The target was the TonB-dependent receptor domain-containing protein from Aliarcobacter butzleri.

Target sequence: MPGTTTQASIEAEGTTSKGFEIDINGEITDNCNLGVGYSQFEAKDADDNKINTSFSRKTFNVFSKYSWDKFSLGAGANWREKTYENGVEQESYVLVNAMAKYKIDKDLSVQLNVNNIFDEKYYTNIGFYNQVSYGDPRNFTLTMKYDF

Starting nanobody (VHH) sequence: QVQLVESGGGSVQAGGSLRLSCAASGSIFFIESMGWFRQAPGKEREGVAALNTDDGKTYYADSVKGRFTVSLDNAKNTVYLQMNSLKPEDTALYYCAAADYFPKRPLLPEKYEYWGQGTQVTVSA

A model of the two together, with the target as the first chain:
């Protein structure tokens, strides 16, 4: 996100942070939208040691939505570089999500979301003494929406 | 999760202009509607302008047509509200809002799920 990236460049005394971010969004064909994002940042202290290792230093995101008639299909993938915190390493991982939407009529639609399609196992929090919290496994959400 | 952050509010004399910004972040892939709303002291929140993110069509309240313009910058995931020819009655707390569908009545606040914190606009005579 453009505004968020600008704020992330603020440095603590005696440290440095530099990198770049690329975001591409738009229609690639009739009825098809594509978004691609890549972020790479490196932070080091005054002794040239890597810091902020609990945050991914590289991320890659891609998503696409294709719409036709009453249907929409969307999918996205999010890749994060490995991190480590409190002596525990979180290997890189990819989360893939998808959605399908059907407009029954002008007022009523139904949408299916599938999150973490490949049931990737990953940590969301790494605490002391090798205590870890896992991210959500594969899950499904079915939503029916009526617009009054 | 969708997060919306407004900026660009301030004080201006009648006849002046302001440009509000709303930066969107999080799971914005599924957002189909973004809008601007305002609430003056003692009044209910009302719709000002809205935009369909799929086709780019815009919608405006009668009280601001010809004076306000809503636009979207896809590269920055930011929605703008350009407010020209401001009047004292435009004084309000302005909110950005988003929805994962496009409502039939896109200026109704109850149609929107995600909301920003608001930015104050004050227009003095």
């Amino acid at each position: 996100m453009p505004g968020t990236t600008t704020q992330a460049s603020i440095e603590a005394e005696g440290t440095t942070s530099k990198g770049f971010e690329i975001d591409i969004n738009g229609e690639i064909t009739d009825n098809c939208n594509l978004g691609v994002g890549y972020s790479q940042f490196e932070a080091k202290d005054a002794d040239d040691n890597k810091i902020n290792t609990s945050f991914s230093r590289k991320t890659f995101n891609v998503f696409s939505k294709y719409s036709w008639d009453k249907f929409s299909l969307g999918a996205g993938a999010n890749w994060r570089e490995k991190t480590y915190e409190n002596g525990v390493e979180q290997e890189s991982y990819v989360l893939v999500n998808a959605m399908a939407k059907y407009k029954i009529d002008k007022d009523l639609s139904v949408q299916l979301n599938v999150n973490n399609i490949f049931d990737e196992k990953y940590y969301t929090n790494i605490g002391f003494y090798n205590q870890v919290s896992y991210g959500d496994p594969r899950n499904f959400t079915l939503t029916m929406k009526y617009d009054f | 999760q969708v997060q919306l952050v407004e900026s660009g509010g301030g004080s201006v004399q009648a006849g002046g202009s302001l440009r509000l910004s709303c930066a969107a972040s999080g799971s914005i892939f599924f957002i189909e509607s973004m809008g601007w709303f305002r609430q003056a002291p003692g009044k209910e929140r009302e719709g000002v302008a809205a935009l369909n993110t799929d086709d780019g069509k815009t919608y405006y309240a009668d009280s601001v047509k010809g004076r306000f313009t809503v636009s979207l910058d896809n590269a920055k995931n930011t929605v703008y509200l350009q407010m020209n020819s401001l009047k004292p009655e435009d004084t309000a707390l302005y909110y950005c809002a988003a929805a994962d569908y496009f409502p039939k009545r896109p200026l109704l606040p109850e149609k929107y799920e995600y909301w920003g914190q608001g930015t104050q606009v004050t227009v003095s005579a």

All structures and binding effects described here were inferred by computation, not observed in experiments.

The first design put arginine in place of Phe29 and proline in place of Phe30, both in the nanobody's CDR1 (numbering is sequential along each chain). The starting nanobody, which served as the reference, had no reliable placement on the target, so neither phenylalanine had known partners. Predicted binding was reduced. The variant could not be placed either, so contacts offered no explanation.

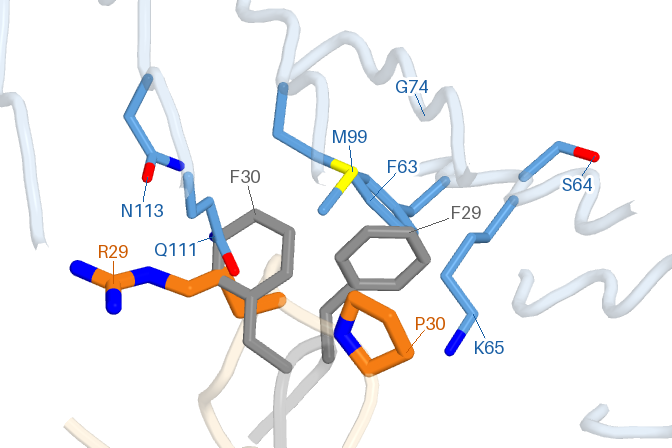
Arginine in place of Phe29 and proline in place of Phe30, with old side chains gray, new ones orange, and target residues including Phe63, Lys65 and Met99 blue. Each close-up shows one of several predicted models, with close polar atoms joined by dashes; the description keeps to bonds found in a majority of the models.

The next design combined glutamine in place of Phe29 and tryptophan in place of Glu32 in CDR1 with lysine in place of Pro103 and aspartate in place of Lys104 in CDR3. It scored below the reference and had no dependable binding mode. Both designs so far had removed Phe29, but neither isolated its effect.

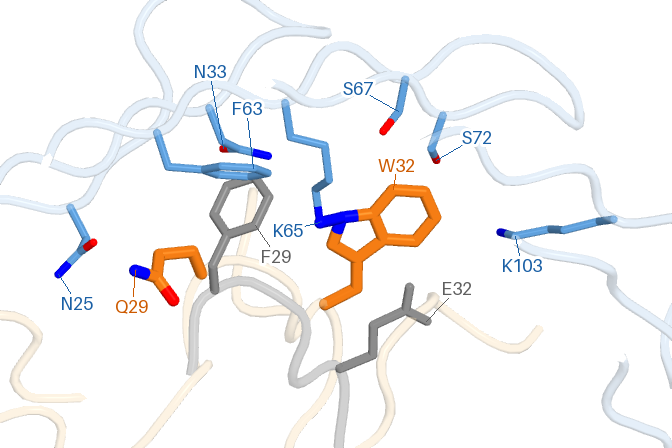
Glutamine in place of Phe29 and tryptophan in place of Glu32, with target residues including Phe63, Lys65 and Lys103.

Aspartate in place of Glu113 shortened a CDR3 side chain by one methylene while keeping its charge. Predicted binding was essentially unchanged, the placement stayed uncertain, and the mutation was not kept.

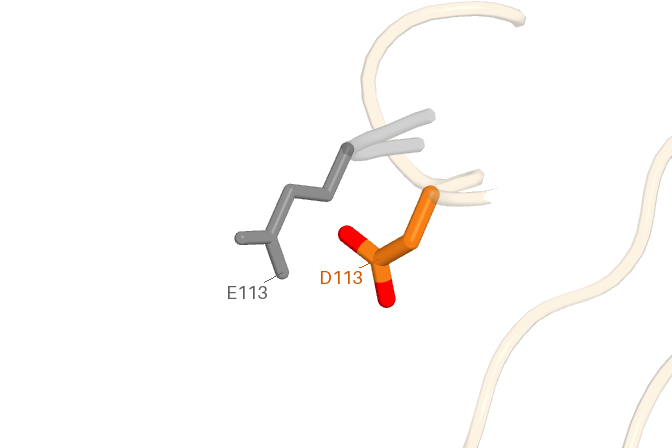
Aspartate in place of Glu113, with no target residue near enough to draw.

Glutamine in place of Phe30 came with asparagine in place of Arg105, exchanging a CDR1 ring and a CDR3 positive charge for neutral amides. Predicted affinity decreased. Without a trustworthy model of the complex, the cause remained open.

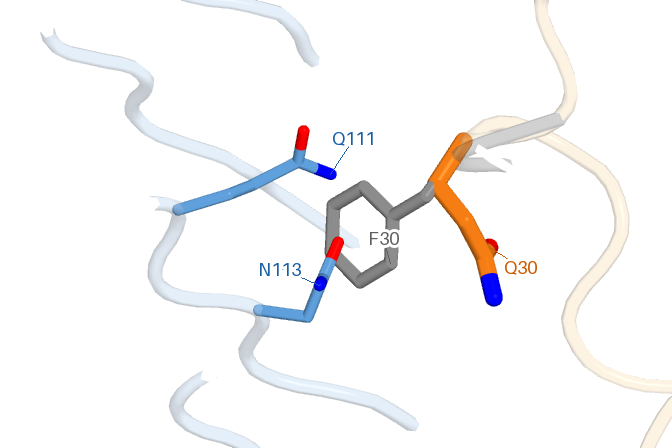
Glutamine in place of Phe30 near target Gln111 and Asn113, with the old binder laid onto the new pose.

Asparagine in place of Phe102 made an aromatic CDR3 position smaller and polar. This design scored about level with the reference and still lacked a settled position on the target. The starting sequence stayed the reference.

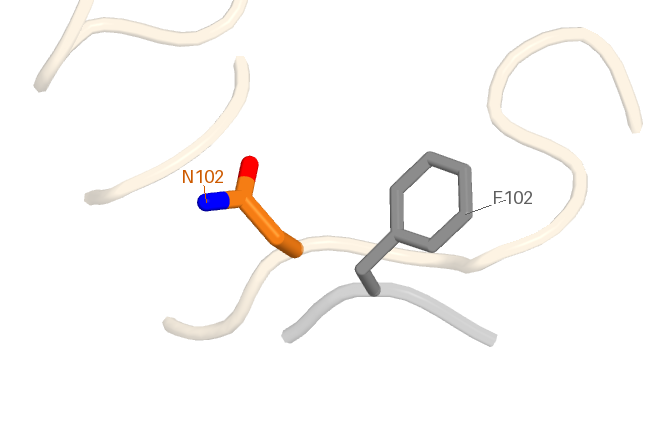
Asparagine in place of Phe102, with no target residue within drawing range.

Isoleucine in place of Phe30 was then paired with aspartate in place of Glu113, two positions with no assignable contacts up to that point. Predicted binding was improved, and this design became the reference. The complex could now be modelled with confidence: binder Ile30 grazed target Met99 and Asn113, and binder Asp113 formed a salt bridge with target Lys145. Since the aspartate alone had made no difference, the isoleucine appeared necessary for the gain, by itself or together with it. A smaller side chain that was still hydrophobic may have sat more easily against the target's strands.

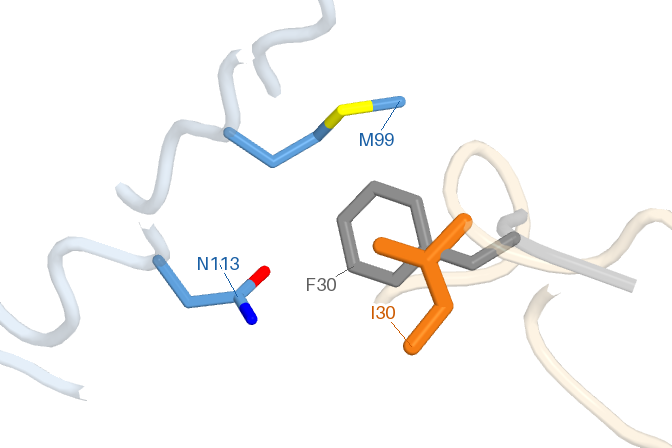
Isoleucine in place of Phe30, beside target Met99 and Asn113.

On that background came asparagine in place of Phe29, tyrosine in place of Glu32, tyrosine in place of Phe102 and isoleucine in place of Pro103. Binder Phe29 had rested on target Phe63, Gly74, Ala75, Gly76, Asn97 and Met99, and binder Glu32 had formed salt bridges with target Lys65 and Lys101. The other two had only brushed target Asp147. The design scored far below the reference and lost its defined binding mode. Glycines in a strand leave a flat, open surface that suits an aromatic ring, so losing Phe29 was a plausible cause, as was losing the salt bridges.

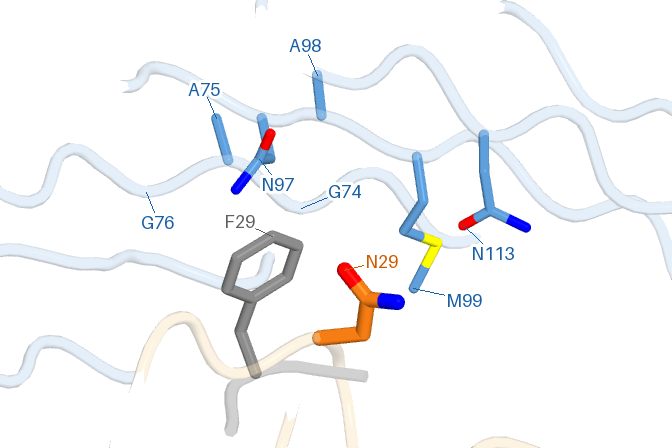
Asparagine in place of Phe29, laid onto the earlier design's pose, with target residues including Gly74, Ala75, Gly76 and Met99.

Another design used arginine in place of both Pro103 and Lys111. The proline had lightly touched target Asp147, and the lysine had formed a salt bridge with it. Predicted affinity decreased sharply, and no reliable complex emerged. Extra positive charge near an aspartate was evidently not enough. The loop may have needed proline's rigidity or lysine's slimmer tip.

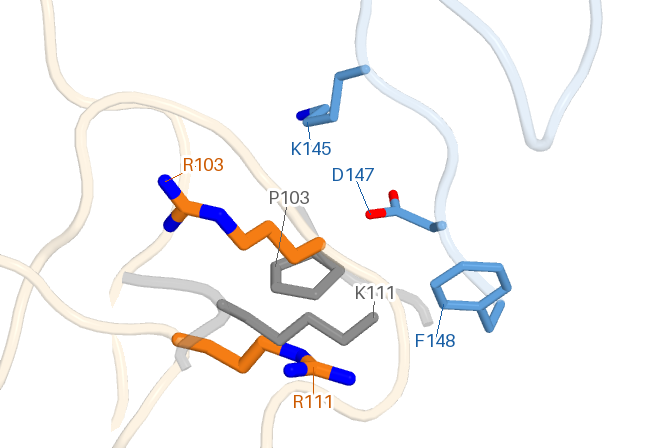
Arginine in place of Pro103 and Lys111, with target Lys145, Asp147 and Phe148.

Leucine in place of Lys104 was tested alone. This lysine had lain against target Asp107, Asp147 and Phe148, forming a salt bridge with the first and backbone-mediated hydrogen bonds with the second. Predicted binding was greatly reduced, and the nanobody could no longer be placed with confidence. Leucine offers hydrocarbon bulk but no charge or side-chain hydrogen bonds, which suggested that these acidic target loops needed the lysine's amino group.

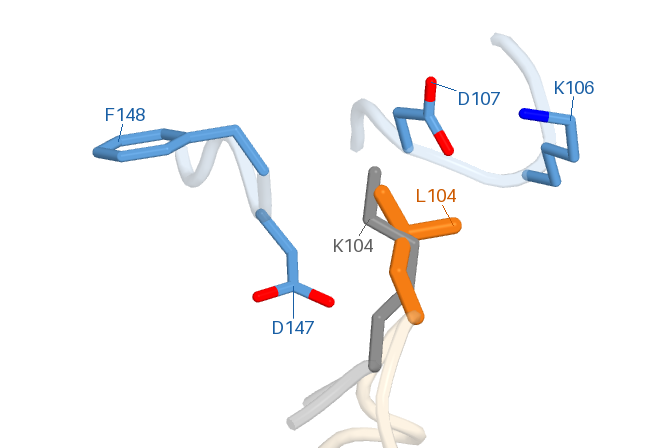
Leucine in place of Lys104, with target Lys106, Asp107, Asp147 and Phe148.

Arginine in place of Gly26 added a long side chain at a CDR1 position that had made no consistent target contact. The design scored far below the reference, with no credible pose. No lost contact at this position explained the result. The side chain may have crowded the target, or the loop may have required a backbone shape that favors glycine.

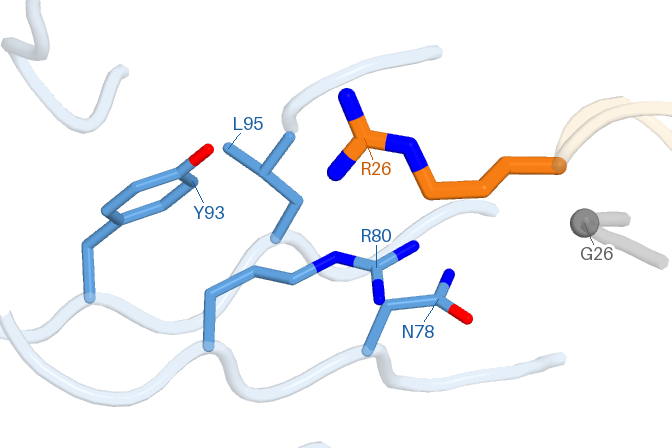
Arginine in place of Gly26, with target Asn78, Arg80, Tyr93 and Leu95.

The following design carried aspartate in place of Glu32, asparagine in place of Phe102, leucine in place of Pro103 and tyrosine in place of Asp113. Binder Glu32 had paired with target Lys65 and Lys101, and binder Asp113 with target Lys145, while the other two had skimmed target Asp147. A large decrease in predicted affinity followed, and the placement became uncertain. Shortening one acid and removing another could have disrupted the salt bridges at both sites, though the proline was lost as well.

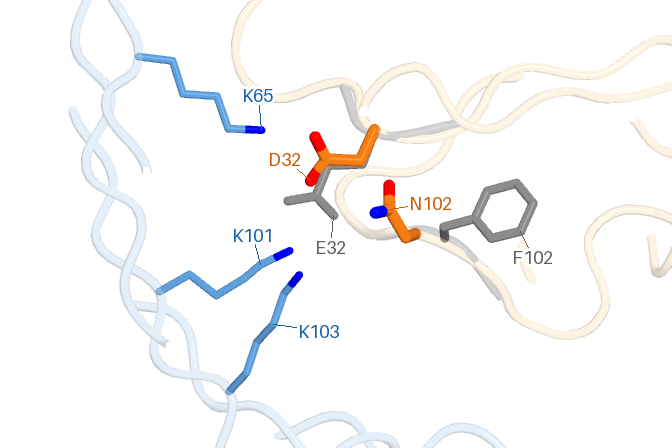
Aspartate in place of Glu32 and asparagine in place of Phe102, laid onto the earlier design's pose, with target Lys65, Lys101 and Lys103.

Histidine in place of Asp100 was combined with glutamate in place of Asp113. Both binder aspartates had formed salt bridges with target Lys145, and the backbone of Asp100 had hydrogen-bonded to target Lys101. Predicted binding was strongly reduced, leaving no dependable contacts to read. Histidine removed one negative charge and glutamate lengthened the reach of the other, so either could have upset the pairing around target Lys145.

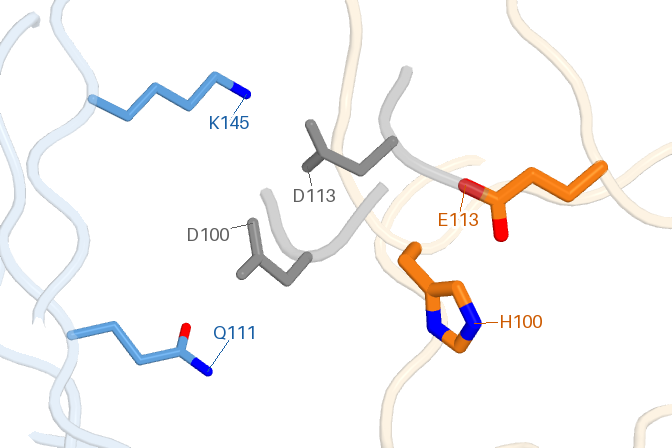
Histidine in place of Asp100 and glutamate in place of Asp113, with target Gln111 and Lys145.

Tyrosine was next put in place of each of Asp100, Lys104, Lys111 and Asp113. The two aspartates had paired with target Lys145, and the two lysines with target Asp107 and Asp147, respectively. This design scored far below the reference and had no convincing placement. Tyrosine is common in antibody interfaces, but it is neutral and probably could not stand in for this set of complementary charges.

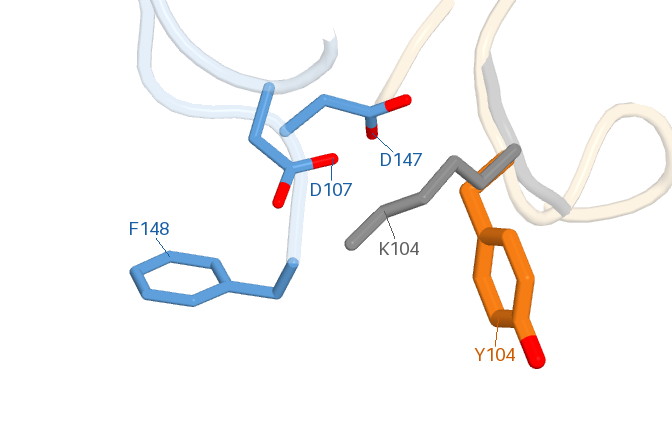
Tyrosine in place of Lys104, laid onto the earlier design's pose, with target Asp107, Asp147 and Phe148.

Threonine in place of Ile30 and tryptophan in place of Pro103 altered two light contacts, the former with target Met99 and Asn113 and the latter with target Asp147. Predicted affinity decreased steeply, and the binding mode was no longer defined. Threonine may have been too polar beside the methionine, or tryptophan may have distorted CDR3.

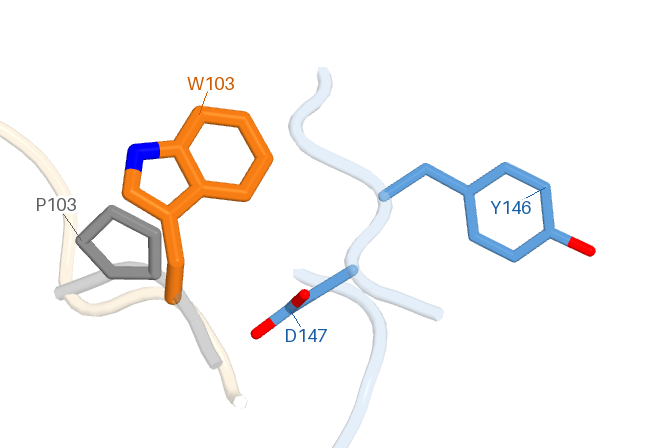
Tryptophan in place of Pro103, with target Tyr146 and Asp147.

Asparagine in place of Phe102 was then tried alone on the reference carrying Ile30 and Asp113, where the ring had made only glancing contact with target Asp147. Predicted binding was greatly improved, and this design became the reference. The asparagine touched the same residue just as lightly, so contacts did not explain the gain. Removing a poorly buried ring may have suited the loop, but only with the rest of the interface in place. That would fit its lack of effect in the starting sequence and its failure to rescue the design that also changed binder positions 32, 103 and 113.

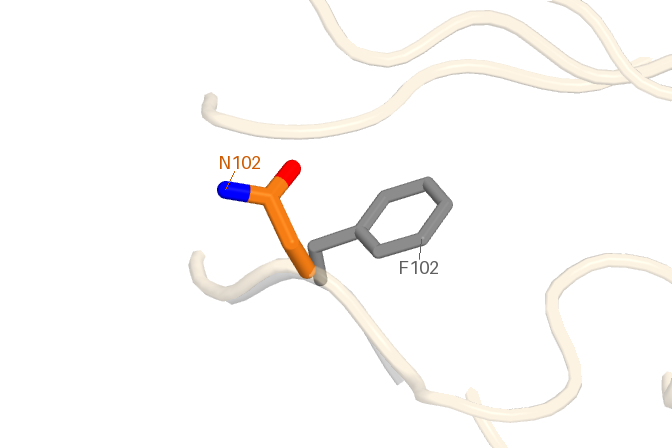
Asparagine in place of Phe102, with no target residue close enough to be shown.

The next design had valine in place of Ile28, isoleucine in place of Thr53, serine in place of Lys57 and threonine in place of Tyr101. Binder Ile28 had leaned on target Phe63, and binder Tyr101 on target Lys145 and Asp147. Positions 53 and 57, in CDR2, had no steady partners. The design scored above the reference and replaced it, carrying all four mutations forward.

Binder Val28 kept the contact with target Phe63, the two CDR2 residues still lacked partners, and binder Thr101 just reached target Lys101, Ser109 and Lys145. Target Phe148 lost its packing with binder Lys104 and its backbone hydrogen bond from binder Arg105. These contacts did not account for the improvement, and no single mutation could be credited.

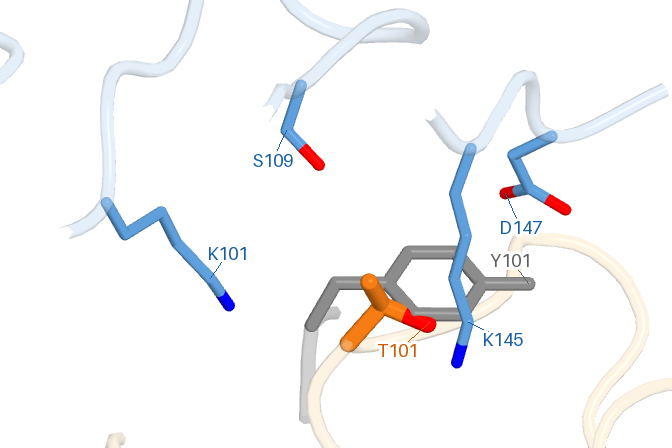
Threonine in place of Tyr101, with target Lys101, Ser109, Lys145 and Asp147.

Glutamine in place of Gly26 changed a residue that by then lay in faint contact with target Asn78. Predicted binding was severely reduced, and the pose became unreliable. With both a charged and a neutral side chain faring badly here, limited space or backbone geometry seemed a likelier cause than charge.

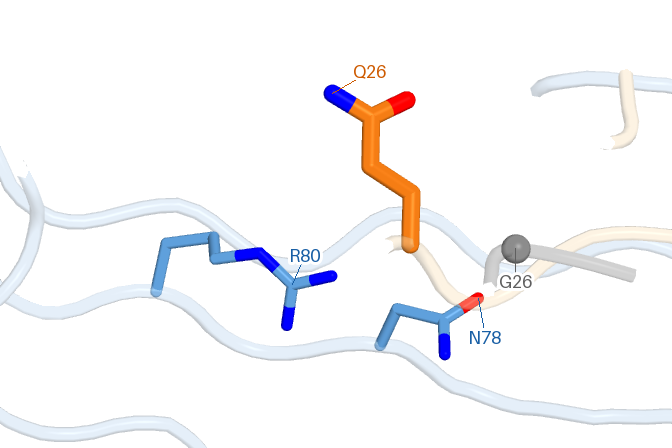
Glutamine in place of Gly26, laid onto the earlier design's pose, with target Asn78 and Arg80.

Arginine in place of Lys104 kept the positive charge but changed its shape. The lysine had formed a salt bridge with target Asp107, packed against and hydrogen-bonded with target Asp147, and sat near the like charge of target Lys106. Predicted affinity decreased, so the lysine stayed. Arginine retained the salt bridge, the hydrogen bonds and the like-charged neighbor, and it added a hydrogen bond to the backbone of target Phe148, but it lost the packing against target Asp147. Taken with the larger loss for leucine, this suggested that both charge and fit mattered.

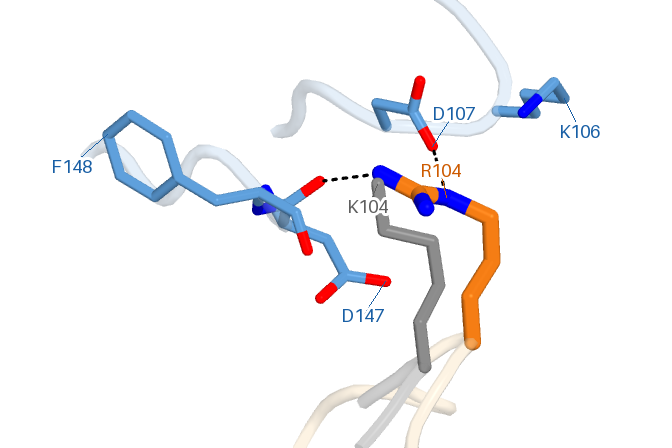
Arginine in place of Lys104, with target Lys106, Asp107, Asp147 and Phe148.

The best design overall carried Val28, Ile30, Ile53, Ser57, Thr101, Asn102 and Asp113. It scored far above the starting nanobody, and its interface was predicted with confidence.

Final sequence: QVQLVESGGGSVQAGGSLRLSCAASGSVFIIESMGWFRQAPGKEREGVAALNIDDGSTYYADSVKGRFTVSLDNAKNTVYLQMNSLKPEDTALYYCAAADTNPKRPLLPEKYDYWGQGTQVTVSA

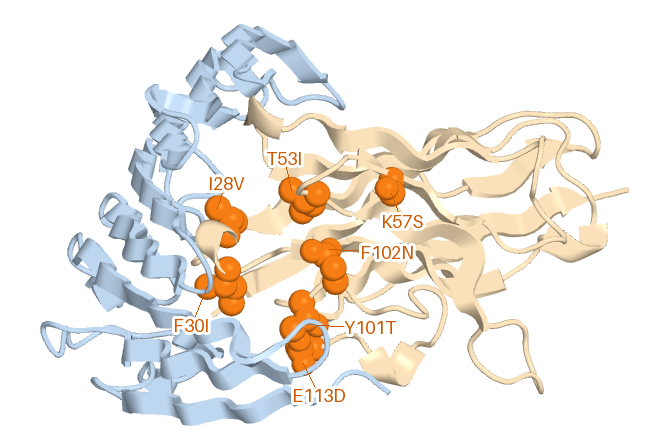
The whole final complex, with the target pale blue, the binder pale orange, and side chains that differ from the start as orange spheres.

The predictions favored a binder that laid a compact hydrophobic patch on the target's strands and matched the nearby charges. In CDR1, this meant an aromatic Phe29 over target Phe63, Gly74 to Gly76 and Asn97 to Met99, flanked by aliphatic residues at binder positions 28 and 30. Binder Ser27 added a hydrogen bond to target Asn97, and binder Glu32 bridged target Lys65 and Lys101. The nanobody's framework residues Asn74, Ala75 and Lys76 met a patch formed by target Gly3, Thr5, Asp23 and Asn25, but like Ser27 they were never varied.

In CDR3, the predictions favored aspartates at 100 and 113 for target Lys145, lysine at 104 for target Asp107 and the backbone of target Asp147, and lysine at 111 for target Asp147 and the backbone of target Phe148. With those in place, a small polar asparagine was preferred to phenylalanine at 102.

The clearest things to avoid, each supported by single mutations, were adding a long side chain at binder Gly26 and replacing binder Lys104. Predicted binding was also reduced in every design that replaced the binder's Phe29, Glu32, Asp100, Pro103 or Lys111, although those mutations were only ever tested alongside others.